Q: The target is a bacterial HTH hxlR-type domain-containing protein: MGLPLRKNKVASPPPTCPLTECMSLLKGAWAPNVIWYLGAGPRRFGELRHDIPAISARVLSARLRELEARGVIDRQVLATSPPSVEYALTPLGHELLPAIRALVEVGAKLKKTAKTRRRAPSR

The starting nanobody, numbered sequentially along its chain, is: QLQLVESGGGLVQAGGSLRLSCTASGSHSAPGWFRQGPGKEREFVAYINWSGDSTYYADSVKGRFTISRDNAKNTLYLQMNSLKSEDTAVYYCAAQDRSRPGKLVWGKGTRVTVSS

A model of the two together, with the target as the first chain:
Amino acid sequence: MGLPLRKNKVASPPPTCPLTECMSLLKGAWAPNVIWYLGAGPRRFGELRHDIPAISARVLSARLRELEARGVIDRQVLATSPPSVEYALTPLGHELLPAIRALVEVGAKLKKTAKTRRRAPSR
Amino acid sequence: QLQLVESGGGLVQAGGSLRLSCTASGSHSAPGWFRQGPGKEREFVAYINWSGDSTYYADSVKGRFTISRDNAKNTLYLQMNSLKSEDTAVYYCAAQDRSRPGKLVWGKGTRVTVSS
């Protein structure tokens, strides 16, 4: 006995929807942040921990393994002295950066709005 | 500065095969293959990780295409079997330039035309 449902004018995504695929790649804690910082170039594990101070080593390890398993990042052992391990976006991982950039822009606006509300003038 | 050069494209009958190559000059991340068909947006085709032990394919090419790499020659390959007219496209390789990080470098592409 409720109101009739209004039909959405936005087309339904297909069952293997790009939106669903994109969200599944980004859902892990800190996953978008890891991808974001790798967008500026390859990073070692410790550098990513510095980039994301709140992330634990255990969580970062888990995110890196998951992103690598999905082909978003690649782990590369470099022949430096001493040898070093870097993580880099794959070409497919680079395709995610515009979406993450848009999220960062919105996040900055939301943070600014929340900060302004908290400091609203007292009467 | 990274340069990527594709080769091996051409005209082939449906059901036929082609092998594409991409030779890199410069320090780079592990490269992958993309393609752009007539009137379509560029789409992912295949990627092989740096160690060479994991491969990733678009659903449309699984079982027909095989990606491989020769690190000594700094060359990426795409073996394309059982070609269909839908595979007609310009094929590109892409990788990140490690000396200038932050964006993908793209080759000029190599054209593949599959006739029925």

A: All structures and outcomes here are computed predictions, with no experiment to confirm them.

Q: What does W50R/R98T/L104K do to the starting nanobody, our first template?

A: It is predicted to be very harmful. In the template, binder W50 lies against target Q76, binder R98 forms a salt bridge with target E86, and binder L104 covers target P91 and H94. The variant cannot be placed reliably, so the loss cannot be traced to any one mutation.

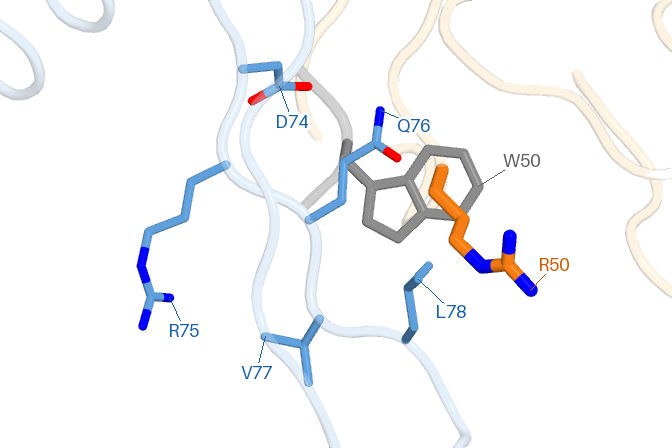
W50R is shown with the old side chain gray, the new one orange and target residues D74 to L78 blue. Throughout, dashed lines are the polar contacts of just the one model drawn; the text follows the consensus of the predictions, so the two can differ.

Q: What about H28N/W50Y?

A: This ranks lower than the template. Binder H28, in CDR1, only grazes target Q76, while W50, in CDR2, rests against it and makes a backbone hydrogen bond with target D74. Tyrosine may cover this strand less well, though the new contacts are uncertain.

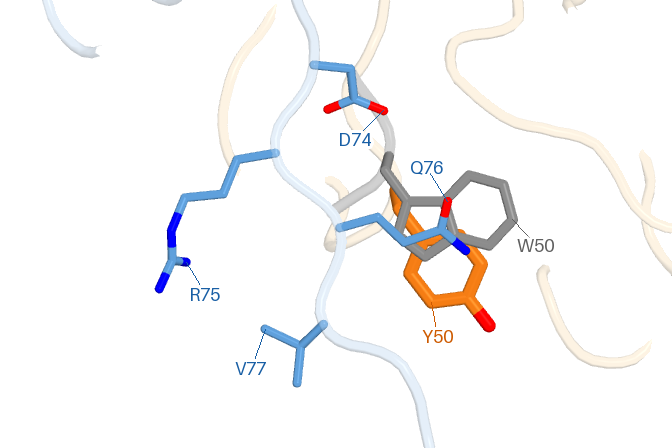
W50Y is shown beside target D74, R75, Q76 and V77.

Q: How does S54K/K103S fare?

A: It is predicted to be deleterious. Binder S54 has no consistent partner and K103 only brushes target H94. With no dependable model of the new complex, the contacts do not explain the drop.

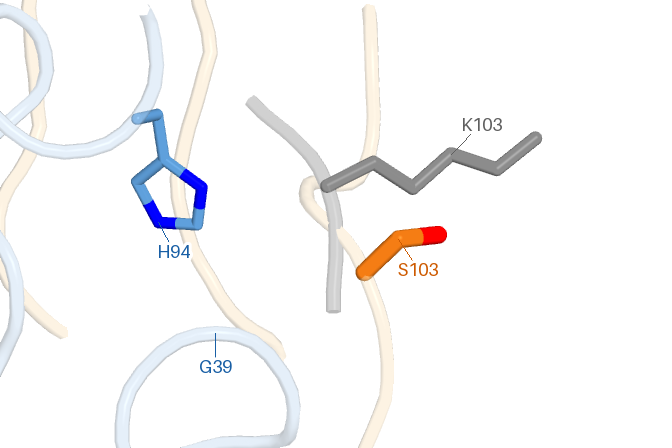
K103S is shown near target G39 and H94.

Q: And W50Y/P101N?

A: The pair scores below the template. Besides the tryptophan, it removes a CDR3 proline that sits against target G41 and may stiffen the binder's loop. Where the variant sits is unclear, and either mutation could be responsible.

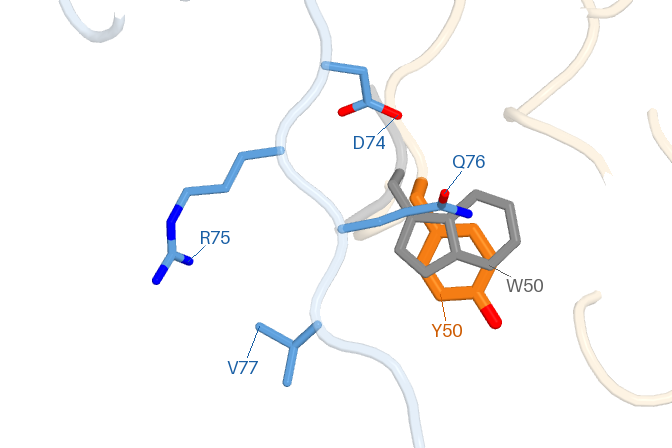
W50Y appears alongside target residues D74 to V77.

Q: What happens with Y47D/W50Y/Y56E?

A: It is predicted to destabilize the complex severely. Binder Y47 hydrogen bonds to target D74 and leans on target T90 and P91, while binder Y56 hydrogen bonds to the backbone of target E68. No clear binding mode emerges, but replacing both rings with acids near acidic target residues plausibly costs packing and adds repulsion.

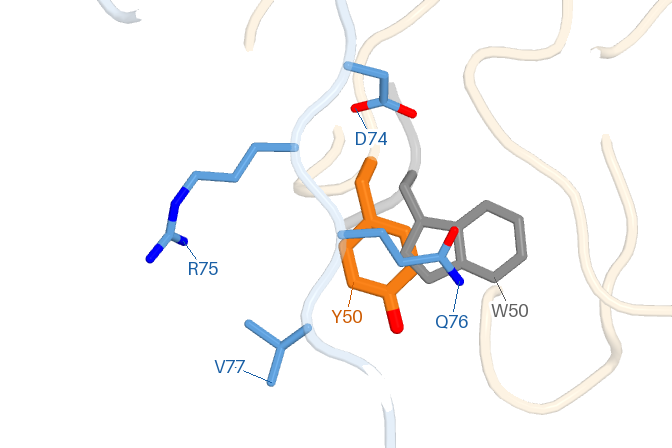
W50Y is drawn with target D74, R75, Q76 and V77.

Q: How about A94S/R98G, in CDR3?

A: That step ranks far lower, with no trustworthy placement. Binder A94 hardly reaches target P91, but binder R98 lies along target P42 and L78, hydrogen bonds to Q76 and pairs with E86. Glycine has no side chain to do this, making it the likelier cause.

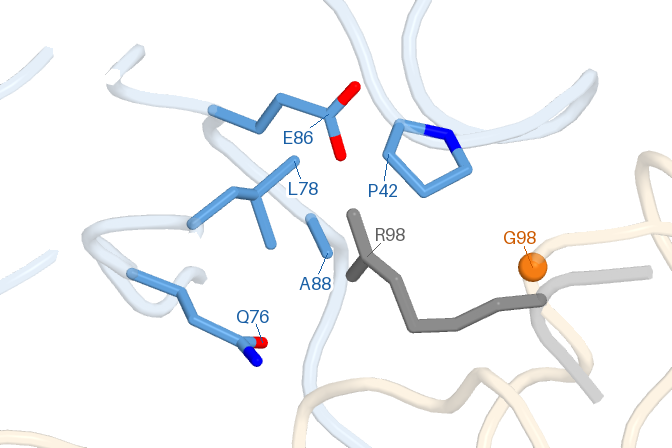
R98G is shown among target P42, Q76, L78, E86 and A88.

Q: What is the effect of Q96E/K103E?

A: It is predicted to be beneficial and becomes the template. Binder E96 keeps the glutamine's hydrogen bond to target H94, while binder E103 loses the lysine's faint contact with that histidine. A more negative CDR3 may suit this spot, but no new contact accounts for the gain.

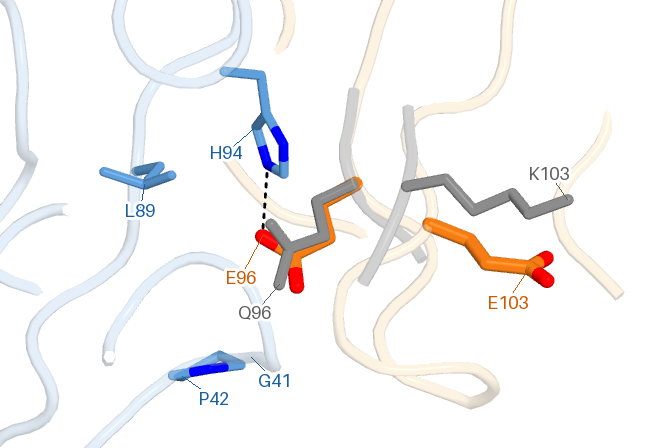
Q96E and K103E are shown with target G41, P42, L89 and H94.

Q: What does W50M/Y56K do?

A: It scores far below the new template. The binder gives up the ring lying on target Q76 and the ring lying on target R70 and G71. Flexible chains may replace these flat surfaces poorly, and lysine may repel target R70, although the variant's arrangement is unresolved.

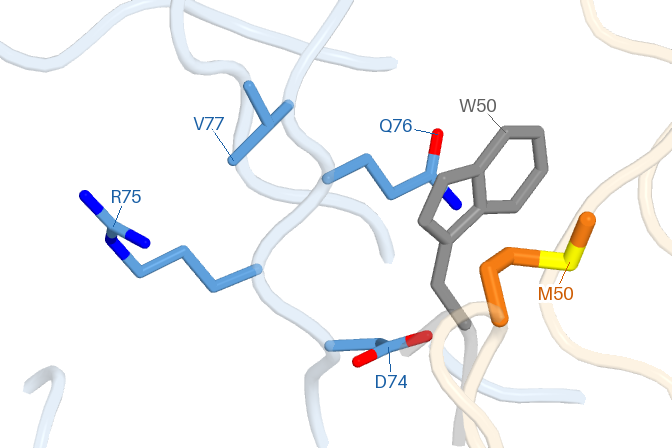
W50M, laid onto the earlier design's pose, is shown with target D74 to V77.

Q: And S29Y/Y47E/S54R?

A: This is predicted to be strongly deleterious. The two binder serines contribute little contact, whereas Y47 sits on target D74, T90 and P91. A glutamate there could repel D74, but without a reliable structure that remains an inference.

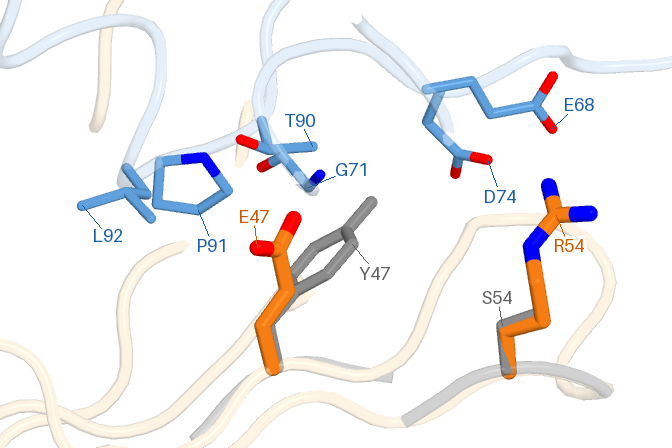
Y47E and S54R, overlaid on the earlier design's pose, appear with target E68, G71, D74 and T90 to L92.

Q: Where does R98G/P101L land?

A: It ranks far lower and has no well-defined position on the target. Binder P101 only skims target A40 to P42, while removing binder R98 again sacrifices its bonds to target Q76 and E86. Every step that replaces this arginine fares badly, though none replaces it alone.

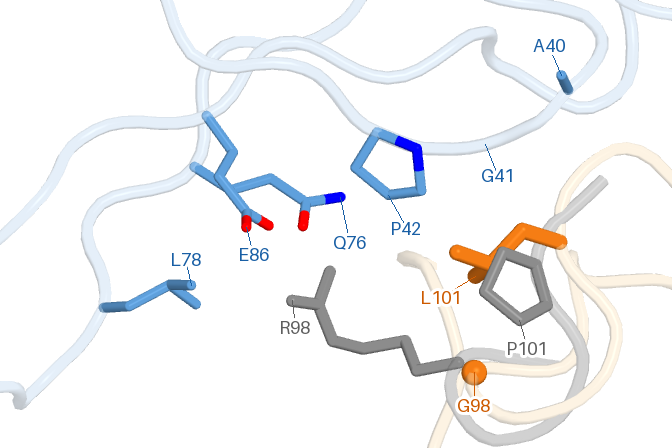
R98G and P101L, laid onto the earlier design's pose, appear with target A40 to P42, Q76, L78 and E86.

Q: What about Y47L/E96S?

A: It scores above the template and takes its place. Binder L47 gives up the hydrogen bond to target D74 but keeps T90 and P91 and reaches G71, suggesting that a compact nonpolar chain suits this patch. Binder S96 still hydrogen bonds to target H94. Elsewhere, binder A30 and A94 settle against target D74 and P91 respectively, and binder R98 leaves target L78.

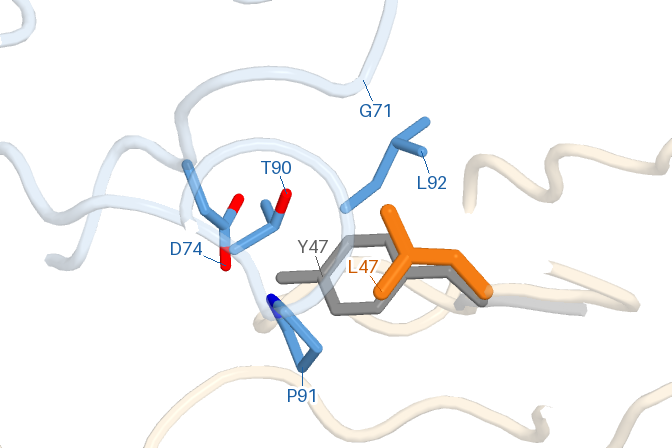
Y47L is shown with target G71, D74, T90, P91 and L92.

Q: How does A94D/S96I/L104V compare?

A: It is predicted to be very harmful. Binder I96 trades the hydrogen bond to target H94 for packing against target L89 to P91, and binder V104 keeps the leucine's partners. Binder D94 puts a charge against nonpolar target P91, while binder L47 slips off target G71 and P91 toward L92. Burying that charge may outweigh the added packing.

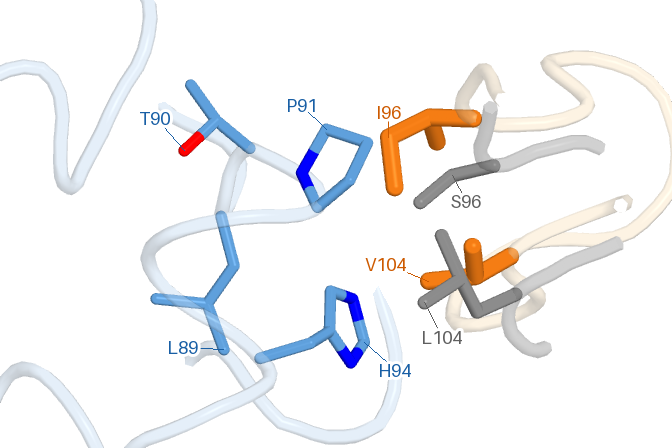
S96I and L104V are shown beside target L89, T90, P91 and H94.

Q: What comes of S29Y/L47E?

A: The pair ranks lower. Binder Y29 gains contact with target P42, Q76 and A88, and binder E47 hydrogen bonds to target T90 and the backbone of L92, but binder A94 loses target P91. The new bonds may not repay the cost of stripping water from a carboxylate.

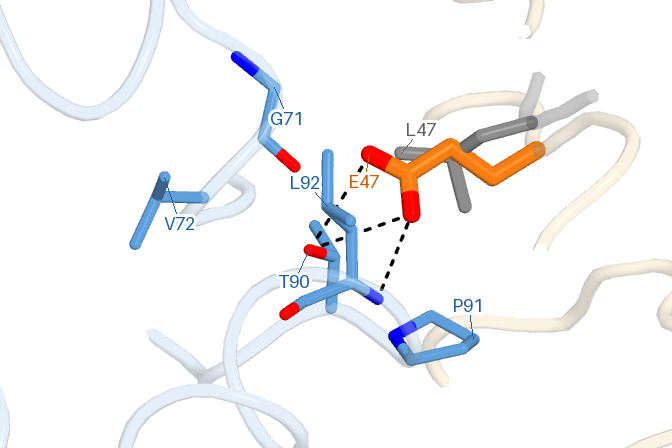
L47E is shown with target G71, V72 and T90 to L92.

Q: And W50S/S96E?

A: This is predicted to destabilize the complex greatly, and the new contacts cannot be assigned. Glutamate at binder position 96 bonds to target H94 in an earlier template, so suspicion falls on binder S50, which offers target Q76 little surface.

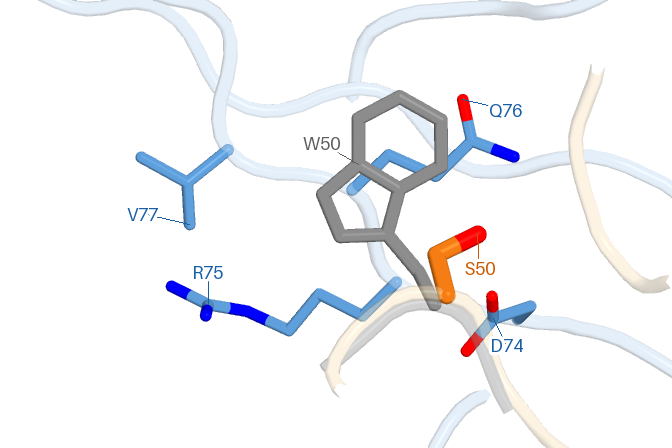
W50S, overlaid on the earlier design's pose, appears with target D74 to V77.

Q: What does S29Y/S54R/E103K do?

A: It is predicted to be helpful, and all three mutations enter the template. Binder Y29 spreads over target P42, Q76 and A88, where serine made only glancing contact. Binder R54 just reaches target E68 and A69, and binder K103 has no stable partner. Binder W50 adds a hydrogen bond to the backbone of target V77, while binder S96 loses its bond to target H94. The added aromatic packing may help, and the earlier S29Y variants may have suffered from their glutamate at position 47.

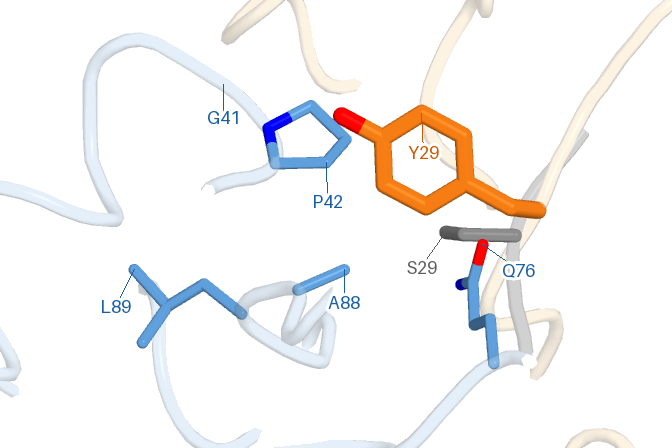
S29Y is shown among target G41, P42, Q76, A88 and L89.

Q: How does R54K/Y56R fare?

A: It scores far below the template. Binder K54 gains a salt bridge with target E68. Binder R56 hydrogen bonds to the backbone of target A69 and R70 instead of E68, but brings its positive charge close to that of R70. This repulsion may shift the interface, since binder Y29 loses target Q76 and binder W50 loses its backbone bond to target D74.

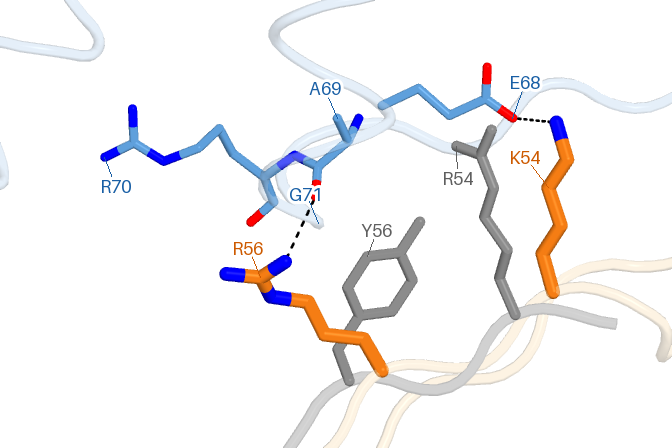
Y56R and R54K are shown with target E68, A69, R70 and G71.

Q: What about W50T/R54K?

A: It is predicted to be neutral, so the template stays. Binder T50 loses the tryptophan's contacts with target Q76 to L78, but keeps the backbone bond to D74 and adds another hydrogen bond to it. Binder K54 pairs with target E68, while binder R98 loses its salt bridge to target E86. Gains and losses may cancel, so tryptophan is not indispensable here. Tolerance of K54 also points to Y56R as the previous step's problem.

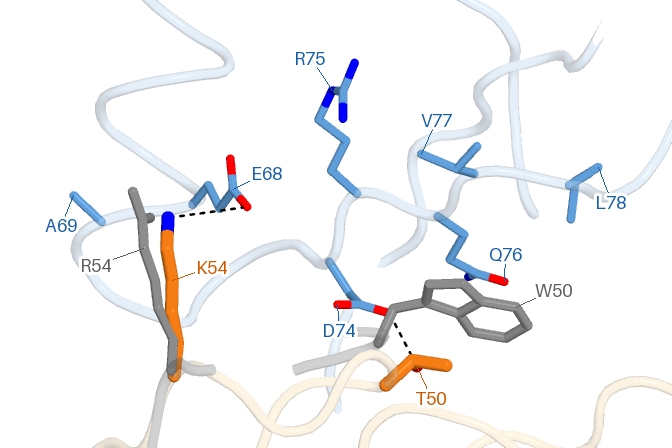
W50T and R54K are shown with target E68, A69 and D74 to L78.

Q: Which design ranks highest overall?

A: The one carrying S29Y/Y47L/S54R/Q96S relative to the start, with position 103 back to lysine. It ranks far higher than the starting nanobody, and its interface is predicted with moderate confidence. Its sequence is: QLQLVESGGGLVQAGGSLRLSCTASGSHYAPGWFRQGPGKEREFVALINWSGDRTYYADSVKGRFTISRDNAKNTLYLQMNSLKSEDTAVYYCAASDRSRPGKLVWGKGTRVTVSS

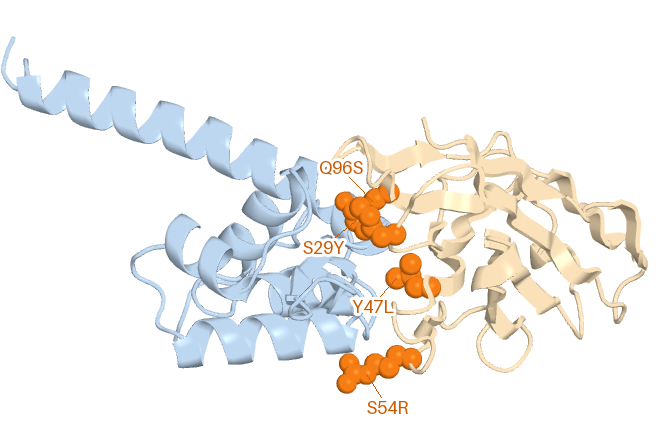
The whole final complex is shown with the target pale blue, the binder pale orange and side chains that differ from the start as orange spheres.

Q: What does this target want from a binder?

A: The predictions favor uncharged, mostly nonpolar cover for target T90, P91 and L92, supplied by binder A30, F34, F44, L47, A94 and L104. Along the target's strands they favor binder Y29 and W50 around target Q76, and binder R98 reaching target Q76 and E86. Threonine can stand in at binder position 50, at least alongside K54. Tyrosine suits binder position 56, against target R70 and G71, and position 96 accepts several polar side chains.

They disfavor acids at binder positions 47 and 94, either charge at 56, and loss of R98, and most variants lacking W50 rank lower. Because the mutations always come in groups, each preference is an inference, and extra hydrogen bonds or salt bridges alone do not ensure better predicted binding.